Designing a minibinder against the antirestriction protein ArdA

The target, ArdA from a Rhodocyclaceae bacterium: MKGDTEIDNSADTIDSRDIIDRIEYLRNEEGGDQFTDEEAAELAALTALAEEAEGYCDDWQYGATLIRESYFEDYAQEMASDIGAINNDYGWPLNCIDWEQAARELKQDYTSFDFDGVTYYGR

The starting binder, 70 residues long: GLSFEEIILRKLDAVDQAYNEVEERYRAAARSPDAGSIVGRIRIYLHERELDKLRRIRRELLEELAEVRA

The predicted pose of the binder on its target:
Amino acid sequence: MKGDTEIDNSADTIDSRDIIDRIEYLRNEEGGDQFTDEEAAELAALTALAEEAEGYCDDWQYGATLIRESYFEDYAQEMASDIGAINNDYGWPLNCIDWEQAARELKQDYTSFDFDGVTYYGR
Amino acid sequence: GLSFEEIILRKLDAVDQAYNEVEERYRAAARSPDAGSIVGRIRIYLHERELDKLRRIRRELLEELAEVRA
Repeated sequence: MKGDTEIDNSADTIDSRDIIDRIEYLRNEEGGDQFTDEEAAELAALTALAEEAEGYCDDWQYGATLIRESYFEDYAQEMASDIGAINNDYGWPLNCIDWEQAARELKQDYTSFDFDGVTYYGR
Repeated sequence: GLSFEEIILRKLDAVDQAYNEVEERYRAAARSPDAGSIVGRIRIYLHERELDKLRRIRRELLEELAEVRA
């Protein structure tokens, strides 16, 4: 069912549509006998995240990707692979690429958001 | 309240506004001095994916509109 899966800050990426669906699900369950304190905390955290992020993510309603800070460097490599700039058989000198610097440059397009103490980036 | 047709027309307007905003950013990225760099190409690629997504959503809304008007 749409929105029936918990969303926490352990995932490397989160699709904004999943956040929207989860918030709607939890709001429909709110006040019922089976609504837990953990679900209330989740609803509050996701609502705060959505209210902040939707103003900075052009595609929030249509599927923006939030990327966990710890994953952003890997994400940059995935995008480089998608456009054909690198491949899985990286040897010298491509294995000398400064991905920390590359990730910092890509991040210039991104805004950071807090999700229960973990930083996520969206655009 | 709004009719089904009016809701769809408002969604179409919102999608068209989003498309225009992303298209402006796409053109700016394409004109950037670093458009040929890996990071610049990634920026352009991400905007292209966004435009493609919005085009698909618009097509679906137009199909819904045609069904309501039929």

The site on ArdA has a hydrophobic patch (Met79, Ala80, Ile83, Leu106), with charged Asp82, Asp109 and Arg123 nearby. The binder's second helix lies across this surface, and both its first and second helices reach a stretch holding the target's Asp58, Asp59 and Tyr62. All structures and binding outcomes here are computed, not measured. Mutations always refer to the binder, and each variant is built on the best design so far, the baseline.

With Ile42Val, Arg43Ile and Glu50Asp, the binder is predicted to bind far less readily. In the baseline, Ile42 rests on the hydrophobic patch, while Arg43 and Glu50 form salt bridges with the target's Asp109 and Arg123. The variant has no reliable placement, so we cannot tell which change does the damage.

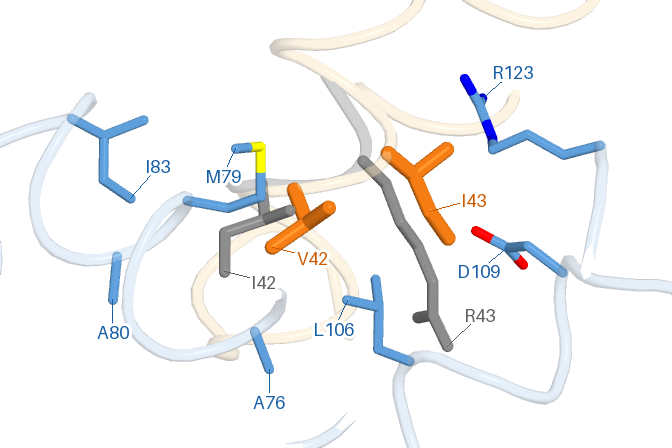
Arg43Ile and Ile42Val, overlaid on the earlier pose near target Met79, Leu106 and Asp109, with old side chains gray, new ones orange and target residues blue. Dashes in these pictures mark polar contacts in a single prediction; only those that persist from model to model count as bonds in the text.

Arg41Gln with Arg43Asn likely makes a much looser binder. The arginines donate hydrogen bonds to the target backbone at Ile83 and Glu105, respectively. Shorter, neutral amides may not reach as far, and Asn43 cannot form the salt bridge, but no trustworthy complex emerges to confirm this.

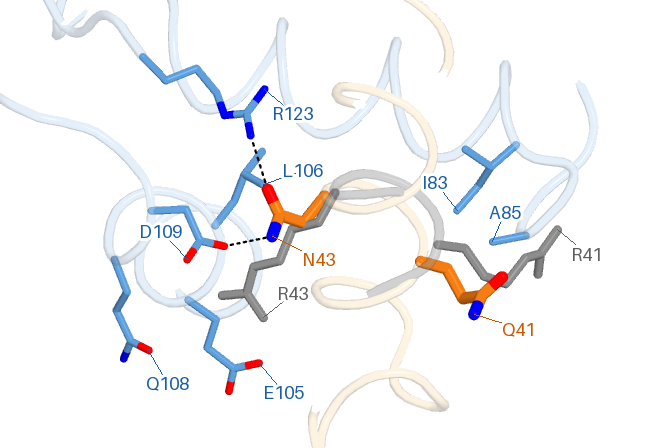
Arg43Asn and Arg41Gln near target Ile83, Glu105 and Asp109.

The combination Arg25Lys, Arg41Ala and Tyr45Trp severely impairs predicted binding. Arg25 ordinarily pairs with the target's Asp58, Arg41 touches its Ile83, and Tyr45 hydrogen-bonds to its Asp82. All are disturbed at once, and the variant's position is too uncertain to separate the effects.

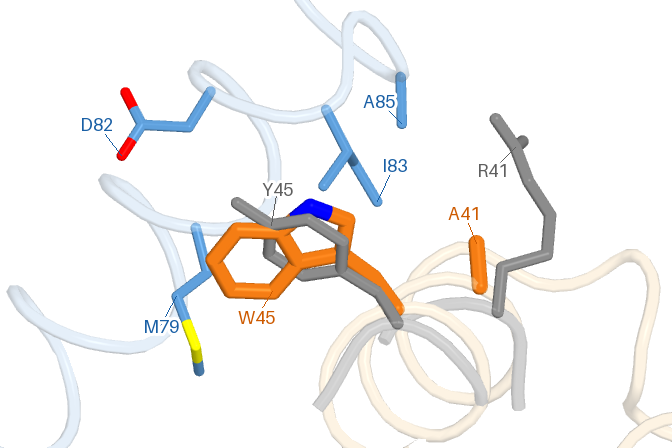
Tyr45Trp and Arg41Ala near target Met79, Asp82 and Ile83.

With Glu21Lys and Val22Asp in the first helix, the binder is predicted to bind more readily. Glu21 places a negative charge beside the target's Asp58, whereas Lys21 forms a salt bridge with it. Asp22 makes no lasting contact, so the charge reversal is the likelier cause, though it is not tested alone. Both mutations enter the baseline.

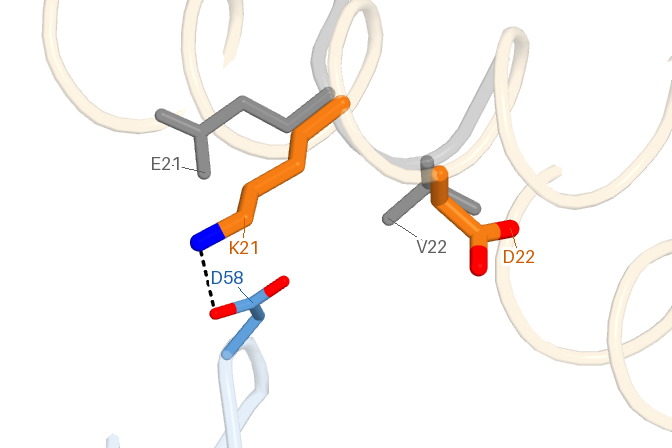
Glu21Lys and Val22Asp near target Asp58.

Tyr45Lys likely makes the binder looser than this baseline. Tyrosine lies against the target's Met79, Asp82 and Ile83 and hydrogen-bonds to Asp82. Lysine keeps only Ile83 and forms no salt bridge with the nearby acid. The binder's Leu46 and Arg49 pick up Met79, apparently without making up for the ring.

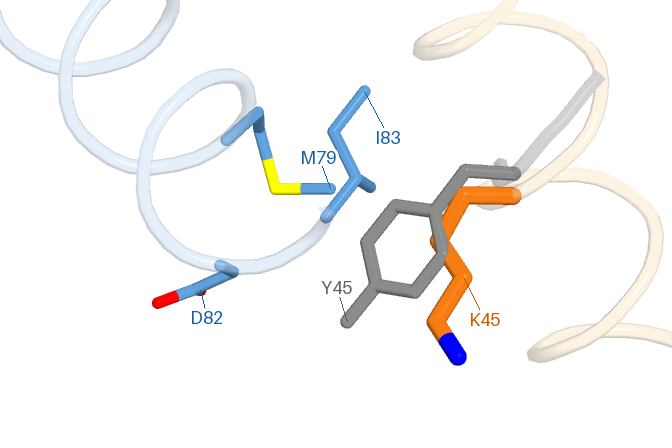
Tyr45Lys near target Met79, Asp82 and Ile83.

Together, Arg25Lys, Glu50Met and Lys53Leu sharply impair modelled binding. In the baseline, Lys53 pairs with the target's Asp59, leans on Tyr62 and hydrogen-bonds to the Gly63 backbone. Leucine can make neither polar interaction, a plausible cost, although the variant yields no dependable structure.

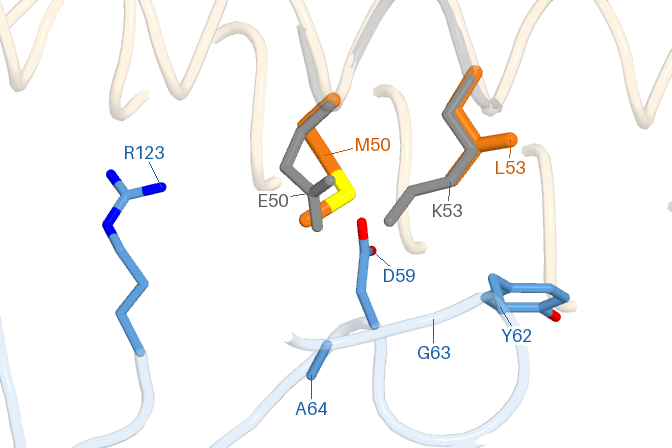
Glu50Met and Lys53Leu, overlaid on the earlier pose near target Asp59, Tyr62 and Gly63.

Given Lys53Tyr and Ile57Trp, the binder is expected to bind far less readily. Both new rings touch the target's Tyr62, but the polar links from position 53 to Asp59 and Gly63 vanish, and some packing is lost further along the helix. Aromatic bulk seems a poor substitute for those links.

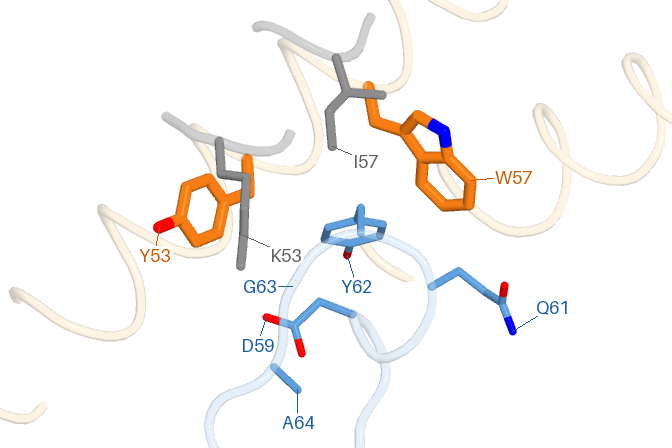
Lys53Tyr and Ile57Trp near target Asp59, Tyr62 and Gly63.

Lys21Glu with Lys53Ile likely gives a far looser binder. Glu21 restores the like charge beside the target's Asp58, while Ile53 only grazes Asp59 and Tyr62 and drops the bond to Gly63. Both mutations remove positive charge facing an acidic loop, so both may contribute.

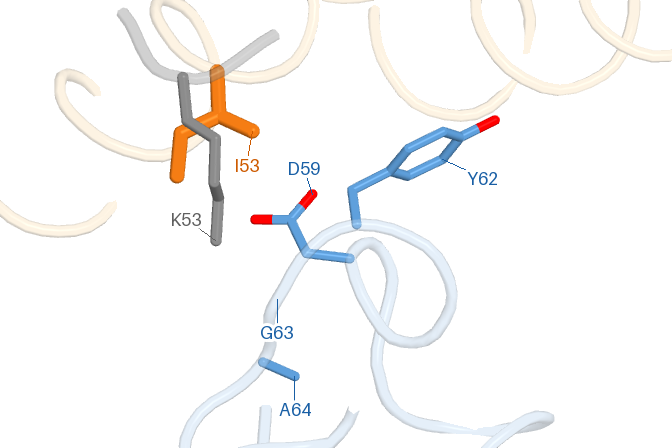
Lys53Ile near target Asp59, Tyr62 and Gly63.

Ala18His is worth a look because it improves predicted binding. Alanine, on the first helix, scarcely reaches the target's Tyr62. Histidine lies against Tyr62 and Asp58 and hydrogen-bonds to Asp59, so a polar ring appears to suit this aromatic, acidic corner. The gain comes even though Lys21 loses its salt bridge and Lys53 shifts off Tyr62 toward the target's positive Arg17. His18 joins the baseline.

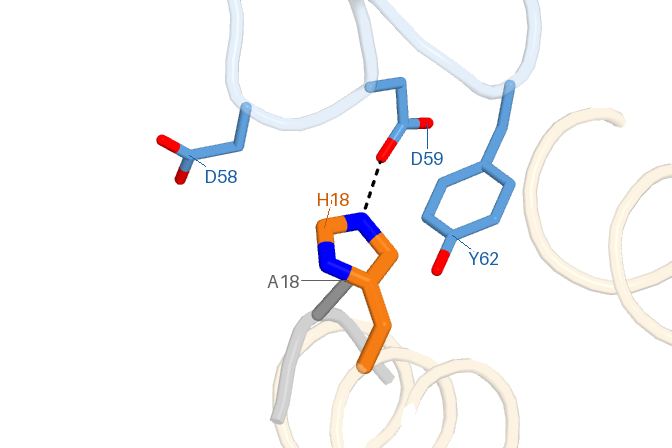
Ala18His near target Asp58, Asp59 and Tyr62.

With Arg41Gln, Leu46Glu and Lys53Gln, the binder is predicted to bind about as before. Leu46 simply touches the target's Arg123, whereas Glu46 adds a salt bridge to it and hydrogen bonds to Tyr75 and Tyr110. Gln53 bonds to the target's Arg17 and the backbone of Tyr62 and Gly63. However, Gln41 gives up the backbone bond to Ile83, and the binder's Val39 loses some packing. Gains and losses may cancel, and the baseline stands.

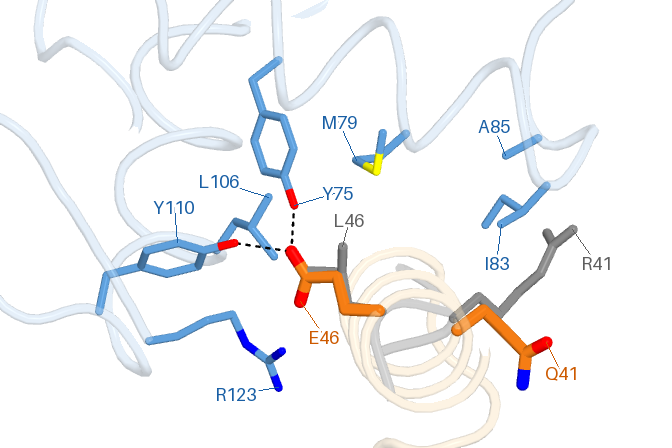
Leu46Glu and Arg41Gln near target Tyr75, Ile83, Tyr110 and Arg123.

Glu50Asp likely makes the binder neither tighter nor looser. The shorter acid still pairs with the target's Arg123 and still sits near its negative Asp59. The balance of charges looks unchanged, and this variant is not adopted.

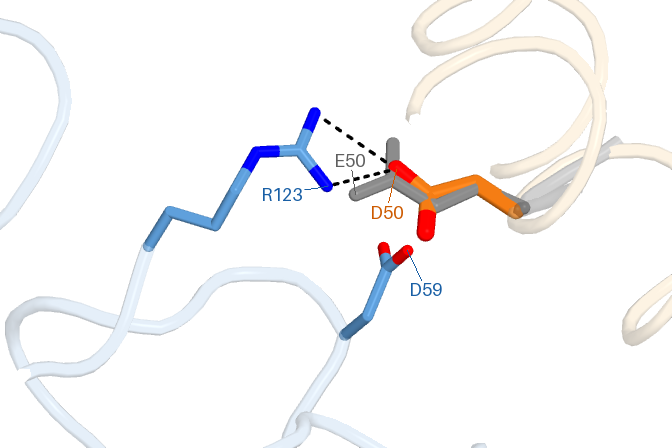
Glu50Asp near target Asp59 and Arg123.

Pairing Tyr45Trp with Arg49Lys impairs computed binding. Tryptophan still covers the target's Met79 and Ile83 but loses Asp82, while position 49 goes from marginal contact to none that persists. This hints that the tyrosine hydroxyl matters, though Lys49 may share the blame.

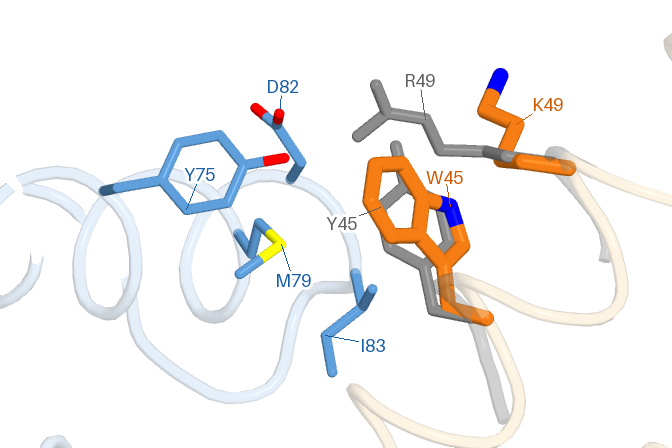
Tyr45Trp and Arg49Lys near target Met79, Asp82 and Ile83.

Carrying Arg41Met, Leu46Glu and Glu50Asp, the binder is predicted to bind more readily. Glu46 again engages the target's Tyr75, Tyr110 and Arg123, and Asp50 keeps its bridge to Arg123. Met41 loses the backbone bond and only brushes Ile83, while the binder's Ile38 gains contact with the target's Trp99. The Glu46 network is an attractive explanation, but it also appears in the earlier variant that showed no net gain, so the credit belongs to the combination. All three mutations enter the baseline.

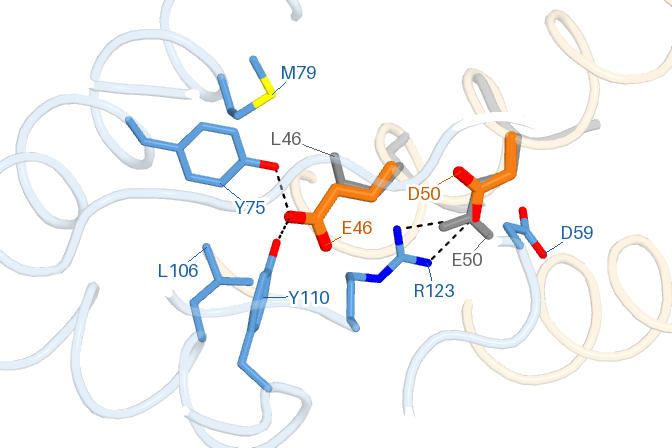
Leu46Glu and Glu50Asp near target Tyr75, Tyr110 and Arg123.

Asp22Ala, Arg43Leu and Asp50Glu likely make the binder far looser. Leu43 still touches the target's Asp109 but forms neither the salt bridge nor the backbone bond to Glu105. Glu50 does not pair with Arg123 here, and the binder's Ile38 leaves the target's Ile97 and Trp99. Ala22 removes a like charge near Asp59, but any relief seems outweighed.

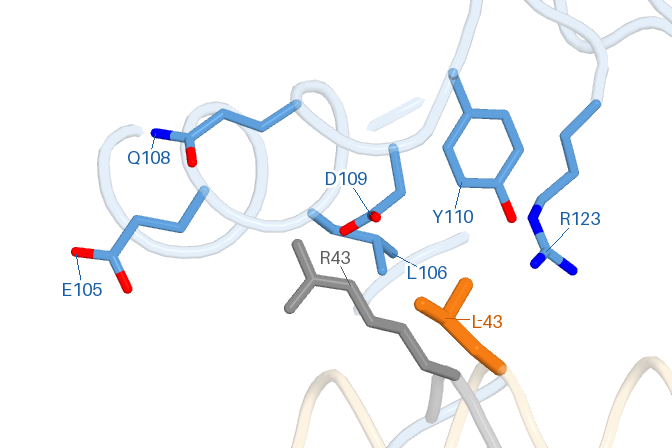
Arg43Leu near target Glu105, Asp109 and Arg123.

The set His18Asp, Met41Leu and Glu46Trp greatly impairs predicted binding. Asp18 would put an acid beside the target's Asp58 and Asp59, and Trp46 would replace the charged partner of Arg123 with a bulky ring. Met41 has little contact to lose. These are inferences from the baseline, since the variant finds no convincing fit.

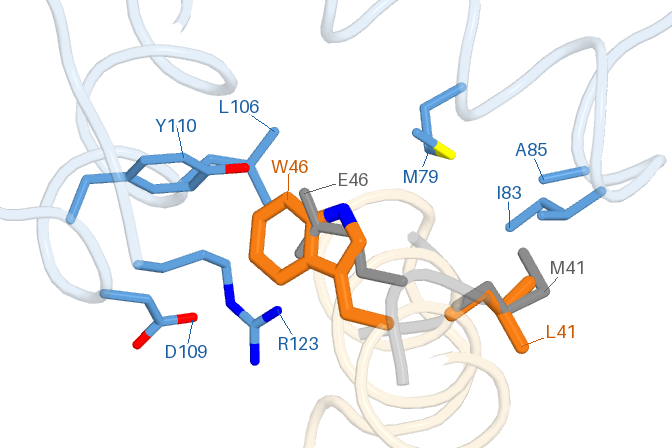
Glu46Trp and Met41Leu near target Ile83, Tyr110 and Arg123.

With Tyr45Lys, Lys53Gln and Ile57Val, the binder is expected to bind much as before. Lys45 loses the target's Asp82 but this time keeps Met79, and the binder's Arg49 forms a salt bridge with Asp82, which may explain why lysine is tolerated here. Gln53 trades a backbone bond at the target's Gly63 for one at Tyr62 and removes the like charge near Arg17. Val57 stays on Tyr62. The baseline is unchanged.

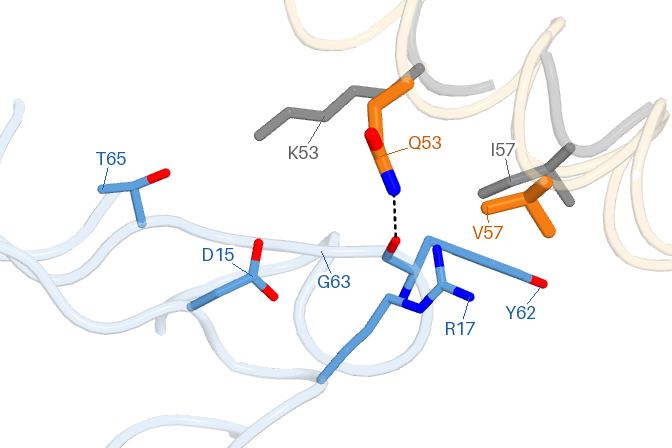
Lys53Gln and Ile57Val near target Arg17, Tyr62 and Gly63.

Ile57Val alone likely leaves the binder neither tighter nor looser. Either side chain rests on the target's Tyr62, so the extra carbon seems dispensable. The baseline keeps Ile57.

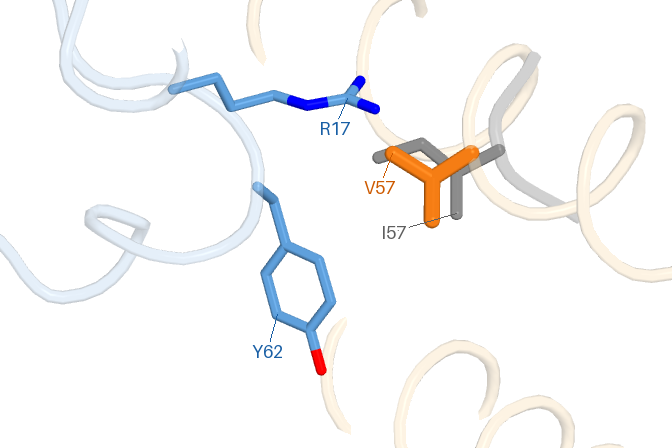
Ile57Val near target Arg17 and Tyr62.

Ile38Leu is worth a look because it hardly moves predicted binding. Both isomers meet the target's Ile97 and Trp99, suggesting that this surface accepts either branching pattern. Ile38 stays.

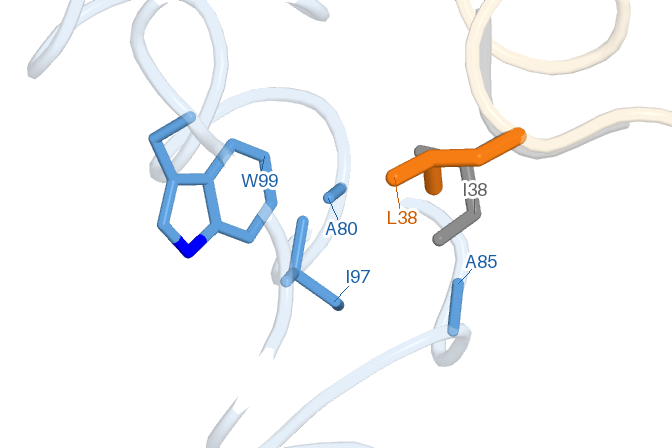
Ile38Leu near target Ile97 and Trp99.

The best design overall carries Ala18His, Glu21Lys, Val22Asp, Arg41Met, Leu46Glu and Glu50Asp, and is predicted to bind far better than the start. Its sequence is: GLSFEEIILRKLDAVDQHYNKDEERYRAAARSPDAGSIVGMIRIYEHERDLDKLRRIRRELLEELAEVRA

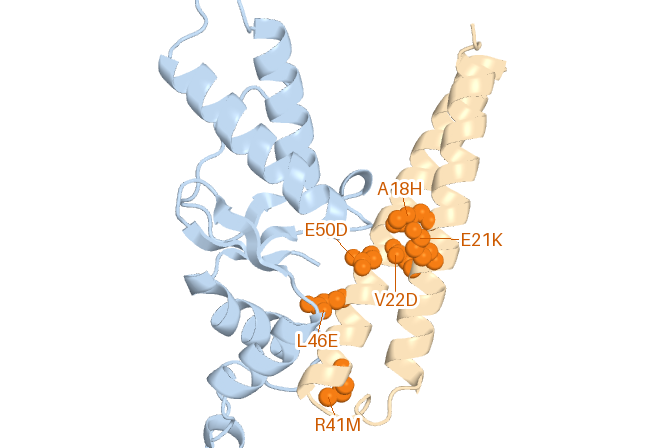
The final complex, with the target pale blue, the binder pale orange and side chains that differ from the start as orange spheres.

Against ArdA, the predictions favor a second helix with a hydrophobic center and well-matched polar neighbors. Aliphatic side chains at binder positions 38, 39 and 42 cover the target's Trp99, Leu106 and Met79. Tyrosine is preferred at 45, where it both packs and bonds to Asp82. Acids at 46 and 50 pair with the target's Arg123, with Glu46 also reaching Tyr75 and Tyr110. Arg43, the partner of Asp109, appears worth keeping: every variant replacing it fares far worse, although each carries other mutations.

Around the target's Asp58, Asp59 and Tyr62, the predictions favor histidine at binder position 18, lysine over glutamate at 21, a hydrogen-bond donor such as lysine or glutamine at 53, and isoleucine or valine at 57. Judging from combined mutations, they disfavor acids at 18 and 21, tryptophan at 45 or 46, and hydrophobic or aromatic replacements that give up the polar bonds made from 43 and 53.